The binder covers a mixed surface on a bacterial DUF4258 domain-containing protein: strands bearing a tryptophan, a histidine and lysines, together with a neighbouring helix and several loops. It is a 94-residue minibinder, and it meets this surface mainly through its third and fourth helices.

Target sequence: MHSTRFGLPVVLTEHARLRMAERSMDAALVLEIIDTGIFKDAGKGHCWLYKHFDDRADNLLCVAAVIENALVVKTIMHHWEPLP

Starting binder: MKNKEYSAERLAKLSPFARRVLERMQKELEEDLERMFKEGKSYDEMEDVWGTKFEKLMEERGKIPITEDEMMIIFAELNDFFEDLVEELERRAQ

Folding the sequences together gives this model.
């Protein structure tokens, strides 16, 4: 699993895998959020990436990650509403 | 231990209200993790607990005076706090 946008391998934590299974999200969907989503920097390698998907009822989807030697996905949120 | 200087930069961006929420959650997490560690709970079980607590805070978004950027900072601070605390607990257990 590799992100072209960040040039890094992508690692899913067990917590993230559990949330993916609960919310019917696969690795391809997560990669699409990472590679094409809106990037929000939280400093010290922490970031959130989020995207809207027309075929889902639980938009927006948001990946919370830490960038180290890999992009480590800590969790994935849904029904995310970025406030203006 | 994580970089305290870098943490101070992130904390400076929090309103007083958001900082109090973070501090309360850190205290609650410390109490929960000390208990769970003594009970022999796994790293993954402990990580899921703090992730769940953060999700509950996110459900109140728009109802409390915490911005999206502040939620991101709180998540980052809790993650780093969690990792540091687990390392400390493991070190004490040697």
């Amino acid at each position: 699993m590799h992100s072209t946008r960040f040039g890094l391998p992508v690692v899913l934590t067990e917590h993230a895998r559990l949330r993916m299974a609960e919310r019917s999200m696969d690795a391809a969907l997560v990669l699409e959020i990472i590679d094409t989503g809106i990037f929000k920097d939280a400093g010290k390698g922490h970031c959130w990436l989020y995207k809207h998907f027309d075929d889902r009822a639980d938009n927006l989807l948001c990946v919370a990650a830490v960038i180290e030697n890999a992009l480590v996905v800590k969790t994935i949120m849904h029904h995310w509403e970025p406030l203006p | 231990m994580k970089n305290k200087e870098y943490s101070a930069e992130r904390l400076a961006k929090l309103s007083p209200f958001a900082r109090r929420v973070l501090e309360r959650m850190q205290k609650e997490l410390e109490e929960d993790l000390e208990r769970m560690f003594k009970e022999g709970k796994s790293y993954d079980e402990m990580e899921d607990v703090w992730g769940t607590k953060f999700e509950k805070l996110m459900e109140e978004r728009g109802k409390i005076p915490i911005t999206e950027d502040e939620m991101m900072i709180i998540f980052a601070e809790l993650n780093d706090f969690f990792e540091d605390l687990v390392e400390e607990l493991e070190r004490r257990a040697q």

All structures and outcomes here are computed rather than measured. Each candidate is built on the current lead, initially the starting binder, and compared with it. Swaps always refer to the binder, and target residues are marked as such.

## Candidate 1: T52E+M58R

The predicted effect of T52E+M58R on affinity is detrimental. In helix 3, position 52 trades a hydrogen bond to target R19 for a salt bridge, while R58 lies against target M77 and W80 as the methionine does. Placing a charge beside these nonpolar side chains may cost more than the bridge returns. Neither swap is kept.

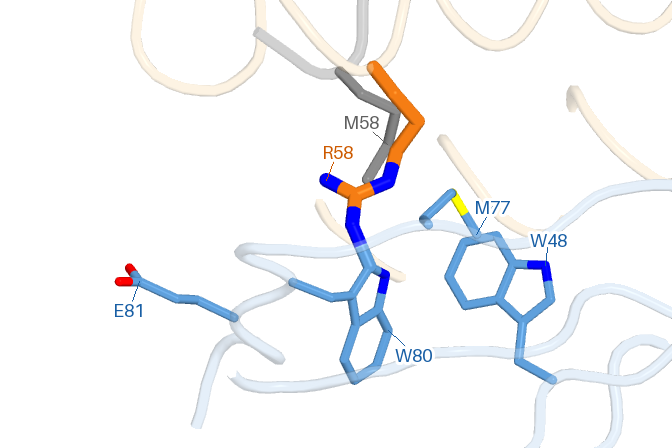
M58R beside target W48, M77 and W80, with the old side chain gray, the new one orange and target residues blue. Dashes in these pictures mark polar contacts in a single prediction; the discussion ignores those that don't recur across predictions.

## Candidate 2: T52Q+E68Y+D80H

Introducing T52Q+E68Y+D80H gives essentially no shift in predicted binding. Hydrogen bonds from position 52 to target R19 and from position 80 to target H46 disappear, while Y68, in helix 4, rests on target W48 and W80. Aromatic packing may offset the polar losses. The starting binder remains the current lead.

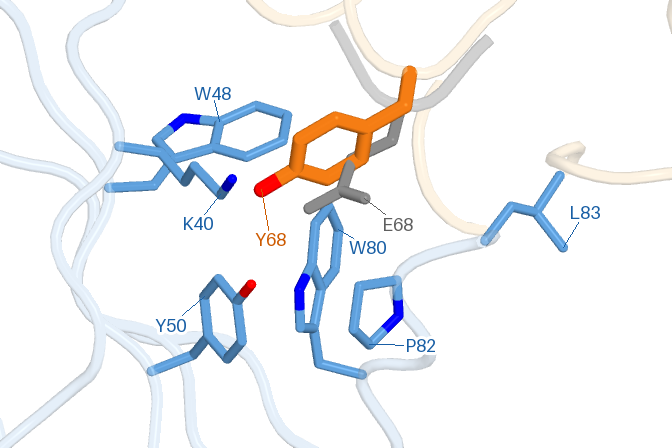
E68Y among target K40, W48, W80 and P82.

## Candidate 3: F54R+E55R+E68D

If F54R+E55R+E68D is introduced, binding is expected to weaken greatly. The variant cannot be placed reliably, so only the old contacts offer clues. F54 packs against target W48, and E55 pairs with target R19 and R23; arginines would plausibly spoil that packing and turn attraction into repulsion. The swaps are discarded.

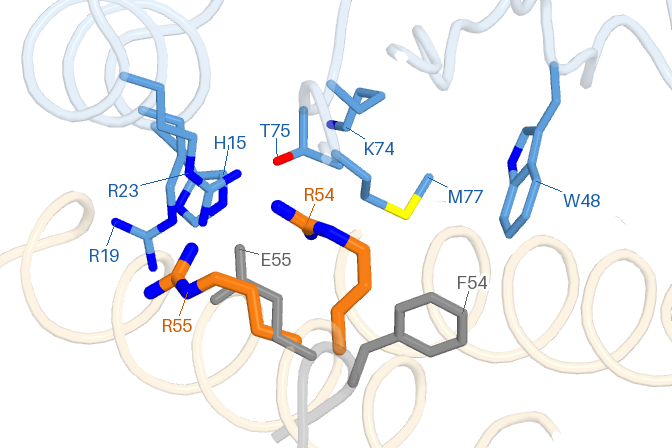
E55R and F54R laid onto the earlier design's pose, near target R19, R23 and W48.

## Candidate 4: E47M+N79F+D80A

After E47M+N79F+D80A, predicted binding deteriorates, and no trustworthy bound arrangement emerges. In the current lead, E47 forms a salt bridge with target K74, N79 hydrogen-bonds to that lysine, and D80 to target H46. Nonpolar replacements cannot supply these bonds, which may explain the decline. None is retained.

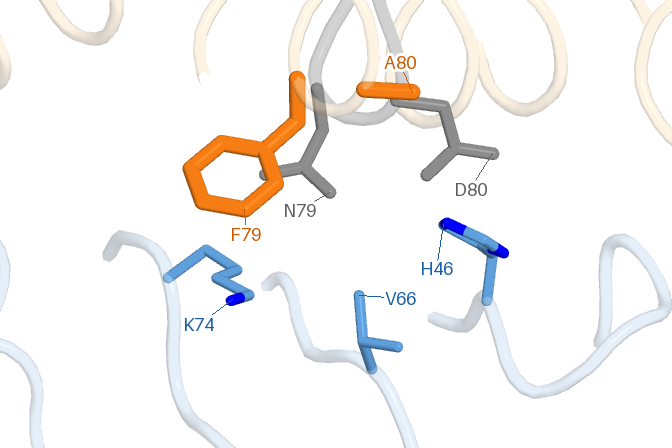
N79F and D80A with target H46, V66 and K74.

## Candidate 5: E47D+D48S+E68F

The predicted affinity conferred by E47D+D48S+E68F roughly equals that of the current lead, which stays in place. D47 preserves the salt bridge to target K74. S48 still hydrogen-bonds to target H15 but gives up the bridge to target R19, while F68 spreads across target K40, W48, W80, P82 and L83. Gains and losses may cancel.

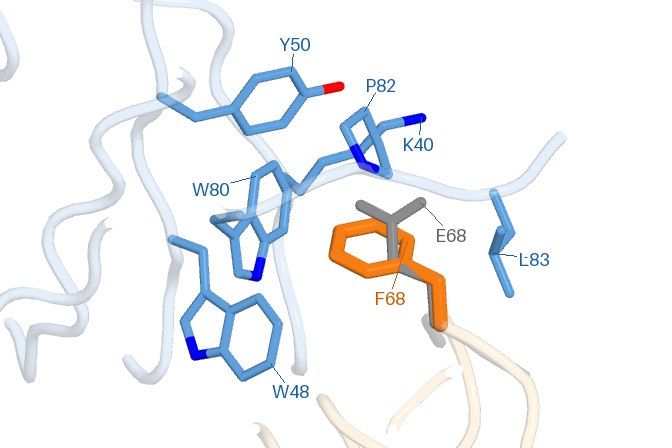
E68F with target K40, W48, W80, P82 and L83.

## Candidate 6: M72L+N79D

Once M72L+N79D is in place, the binder is predicted to hold the target far more tightly. In helix 4, L72 keeps the methionine's contacts with target K40, A42 and W48 and adds target D41 and C47, suggesting that the branched side chain fits the strands more closely. D79 replaces a hydrogen bond to target K74 with a salt bridge and also hydrogen-bonds to target H46. Either swap could drive the gain, and both pass into the new current lead.

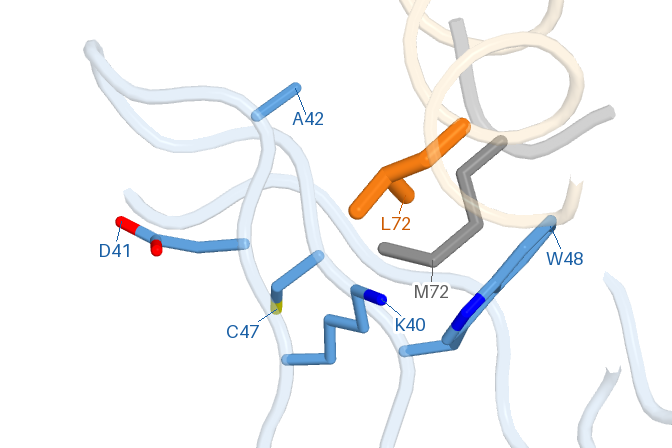
M72L among target K40, D41, A42, C47 and W48.

## Candidate 7: G51L+M71A+L85V

The expected effect of G51L+M71A+L85V on affinity is beneficial. Where glycine in helix 3 only grazes target H15, L51 packs against target H15 and K74, probably filling a gap. A71 retains contact with target W48, and position 85 has no persistent target contact before or after. Their contributions cannot be separated, and all three swaps join the current lead.

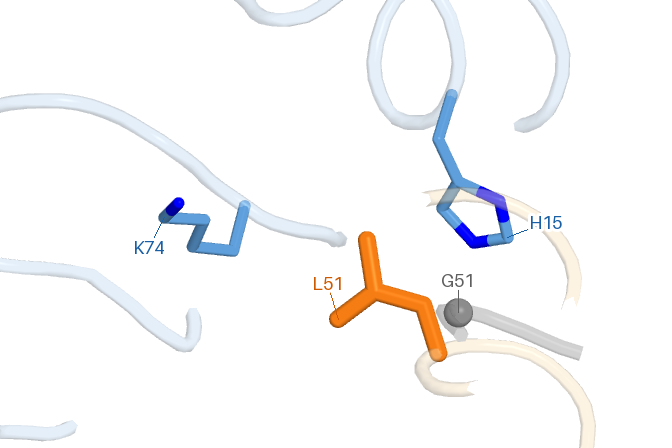
G51L beside target H15 and K74.

## Candidate 8: D48S+L51Q

Introducing D48S+L51Q brings a decline in predicted binding. S48 keeps the hydrogen bond to target H15, and Q51 still meets target H15 and K74 while adding target T75. The contacts do not explain the decline, although a polar amide may suit this site less well than leucine. The pair is dropped.

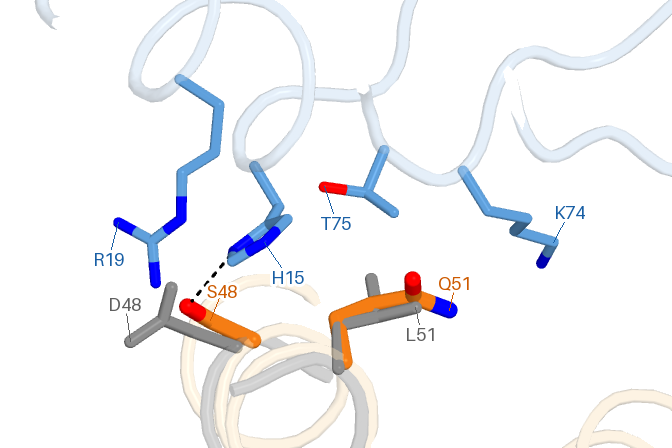
L51Q and D48S near target H15, R19, K74 and T75.

## Candidate 9: R10F+R61D+E68V

If R10F+R61D+E68V enters the binder, modelled binding weakens sharply. Position 10, in helix 1, is marginal to the interface either way. D61 loses the arginine's hydrogen bond to the backbone of target E81, and V68 loses the glutamate's salt bridge to target K40 and hydrogen bond to target W48. Together these losses may loosen this edge of the site, and the swaps are set aside.

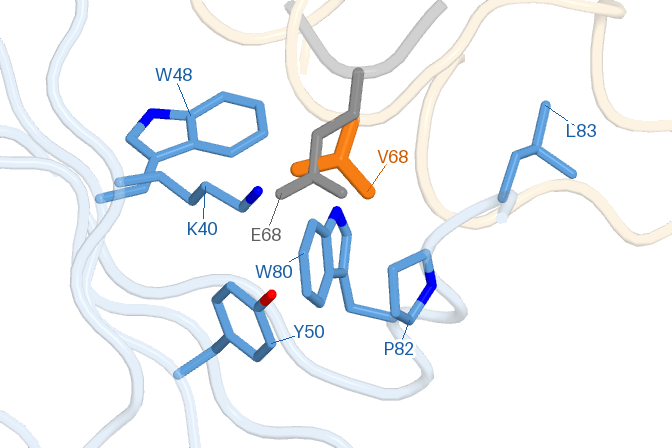
E68V among target K40, W48, W80 and P82.

## Candidate 10: L72F+D80F

Computed binding deteriorates after L72F+D80F. F72 keeps all of the leucine's partners and adds target H46, against which F80 also settles. The added contact brings no benefit, perhaps because the rings crowd the site; binder E68 meanwhile loses its hold on target W48. The current lead stands.

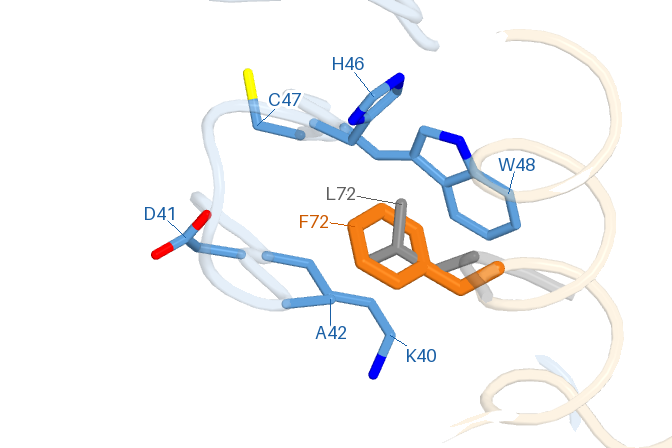
L72F with target K40, A42, H46 and W48.

## Candidate 11: L51G+D79N

The modelled affinity conferred by L51G+D79N trails that of the current lead. Both swaps restore starting residues: G51 surrenders the packing against target H15 and K74, and N79 offers that lysine a hydrogen bond in place of a salt bridge. This supports L51 and D79 as a pair without apportioning credit, and both stay.

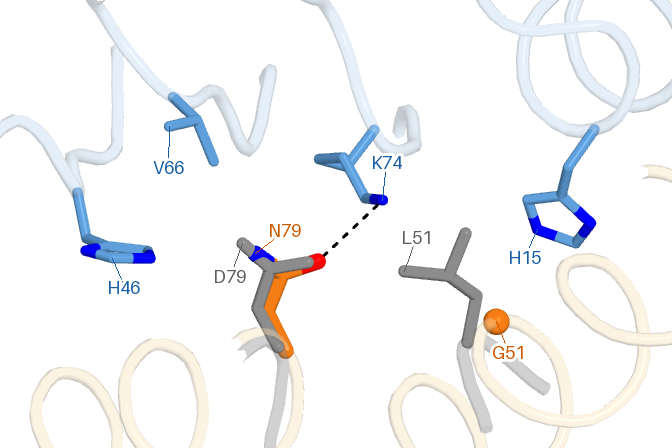
D79N and L51G near target H15, H46 and K74.

## Candidate 12: E55L+L72Y

Once E55L+L72Y is in place, the binder is predicted to hold the target far more loosely. L55 still touches target R19 and M77 but cannot reproduce the glutamate's salt bridge to target R19 or its hydrogen bonds to target H15 and T75. Y72 leaves target D41 and C47 and reaches target W80, possibly reflecting a poorer fit. Both swaps are rejected.

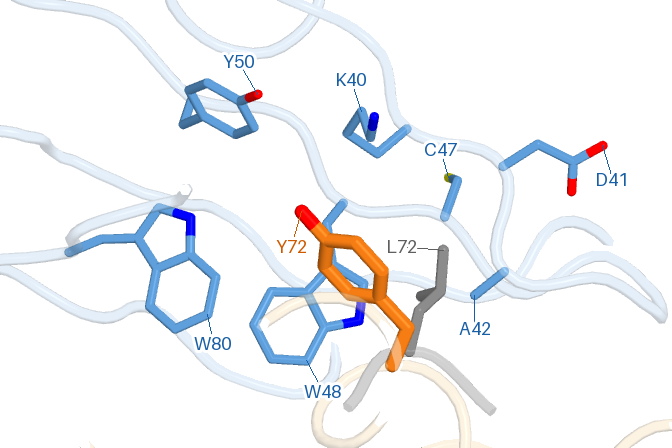
L72Y among target K40, D41, C47, W48 and W80.

## Candidate 13: R10K+R61H

No appreciable effect on affinity is expected from R10K+R61H. K10 gains a hydrogen bond to the backbone of target A42, while H61 exchanges the bond to target E81's backbone for packing against target E81 and L83. Binder E68 loses its bridge to target K40. These changes appear to balance, and the current lead is retained.

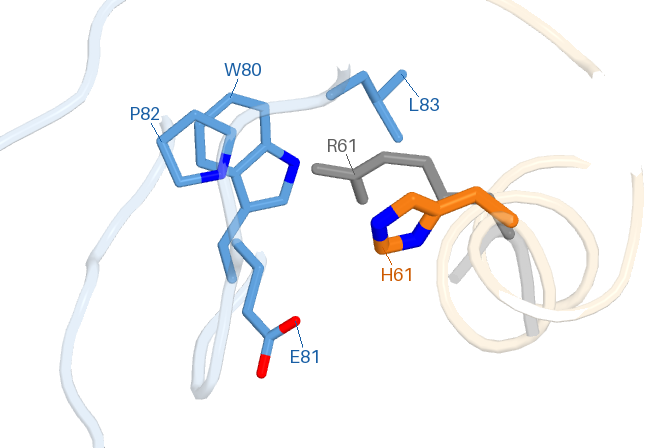
R61H beside target W80, E81, P82 and L83.

## Candidate 14: R61P+L72Q

If R61P+L72Q is introduced, binding is predicted to weaken. P61 has no lasting target contact and may distort helix 3. Q72 hydrogen-bonds to the backbone of target K40 but withdraws from target D41 and C47, and the new bond may not repay the burial of an amide. Neither swap goes forward.

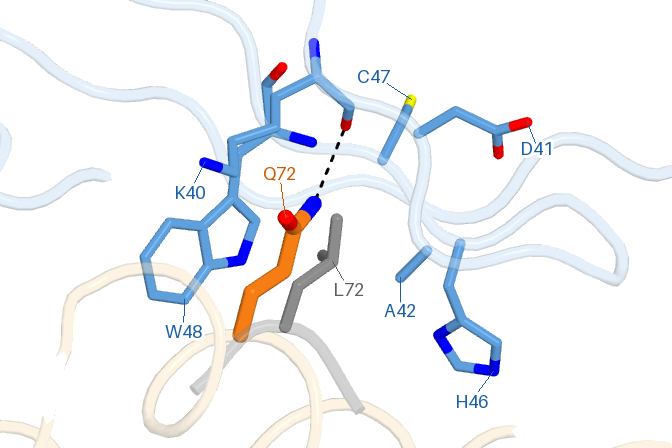
L72Q with target K40, D41, C47 and W48.

## Candidate 15: T67Y+D79W

Predicted binding deteriorates severely after T67Y+D79W. Y67, in a binder loop, reaches target P84. W79 lies against target H46, V66 and K74 but forfeits the aspartate's hydrogen bond and salt bridge, suggesting that bulk is a poor substitute for polar pairing here. Binder D44 also sits close to the like-charged target E14. The current lead is unchanged.

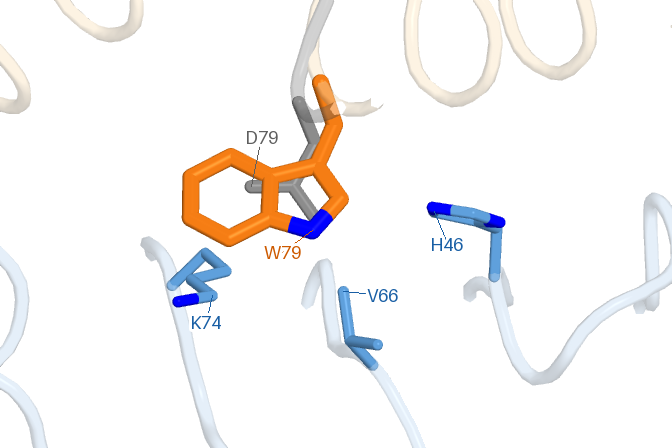
D79W beside target H46, V66 and K74.

## Candidate 16: E47K+R61G

The computed affinity conferred by E47K+R61G falls far behind that of the current lead. K47 puts a positive charge next to target K74, replacing a salt bridge with probable repulsion. G61 loses the bond to target E81's backbone and may make helix 3 less stable. Both are discarded.

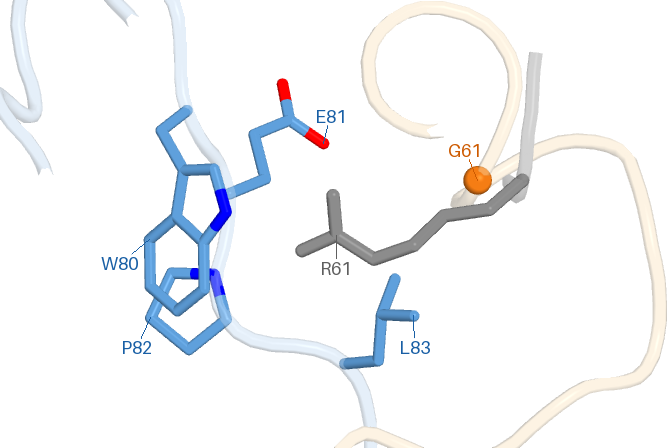
R61G near target W80, E81, P82 and L83.

## Candidate 17: A71M+L72V+D79N

With A71M+L72V+D79N in place, the binder is expected to hold the target more loosely. M71 only brushes target W48, the shorter V72 no longer reaches target D41 and C47, and N79 lacks the charge to bridge to target K74. Any of these could weaken the grip of helix 4, and none is kept.

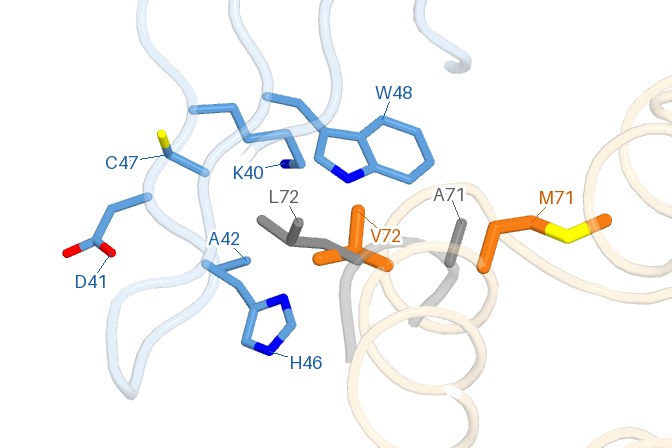
L72V and A71M among target K40, D41, C47 and W48.

## Candidate 18: E5Y+E47L+L72K

The modelled effect of E5Y+E47L+L72K on affinity is detrimental. Loop position 5 makes no stable target contact in either form. L47 touches target T13 but abandons the bridge to target K74. K72 loses target D41 and C47 and brings a positive charge near target K40, probably an unfavourable setting. The current lead holds.

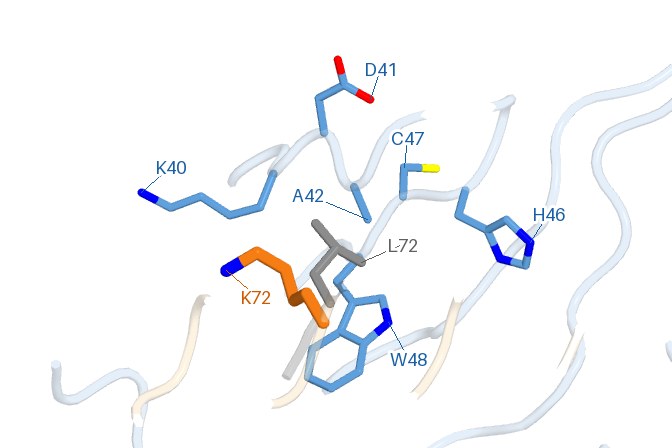
L72K with target K40, D41, C47 and W48.

## Candidate 19: G62N+L72A+F75H

Introducing G62N+L72A+F75H produces a steep decline in predicted binding. Position 62 only skims target L83, before and after. A72 retains just target W48, and H75 also rests on that tryptophan, giving up the phenylalanine's contacts with target H46, A64, A65 and K74. The likely cause is lost nonpolar packing along helix 4, and the swaps are dropped.

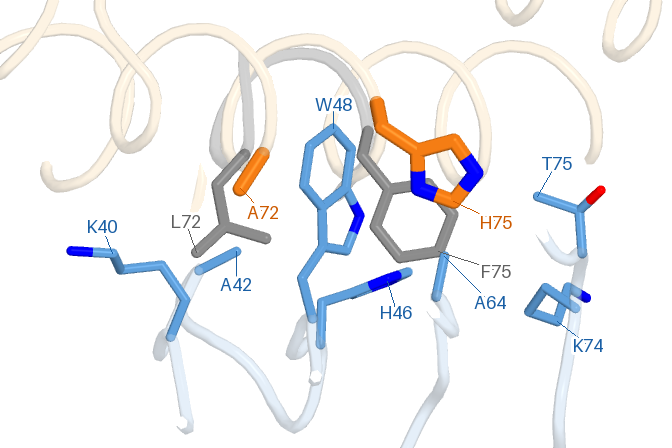
L72A and F75H among target K40, H46, W48, A64 and K74.

## The final design and what the target favours

The best design overall is candidate 7, which carries G51L+M71A+M72L+N79D+L85V. It is predicted to bind far better than the starting binder, and its interface is modelled with confidence.

Final sequence: MKNKEYSAERLAKLSPFARRVLERMQKELEEDLERMFKEGKSYDEMEDVWLTKFEKLMEERGKIPITEDEALIIFAELDDFFEDVVEELERRAQ

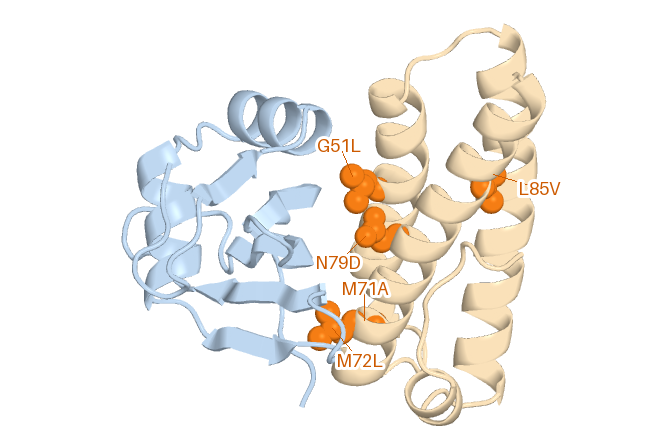
The whole final complex, with the target pale blue, the binder pale orange and side chains that differ from the start as orange spheres.

Because every candidate combines swaps, preferences at single positions remain inferences. Along helix 4, the predictions favour nonpolar side chains fitted to the target's strands: leucine at 72, against target K40, D41, A42, C47 and W48, and phenylalanine at 75, against target H46, A64, A65 and K74. Every candidate that replaces L72 fares worse, whether the substitute is smaller, aromatic, polar or charged. In helix 3, they favour leucine at 51 over glycine or glutamine, and nonpolar F54 and M58 against target W48 and M77.

Around this packing, the predictions favour acids facing the target's basic residues: E47 and D79 for target K74, and E55 for target R19, with aspartate apparently acceptable at 47. The edge is more permissive. Candidates with histidine at 61 or an aromatic ring at 68 hold level, whereas those that lose contact with target E81 or shorten residue 68 fall back. The changes to avoid, by these predictions, are positive charges facing target K74 or R19, charges on the nonpolar patch, and hydrophobic replacements for the acids at 47, 55 and 79, even when they touch more of the target.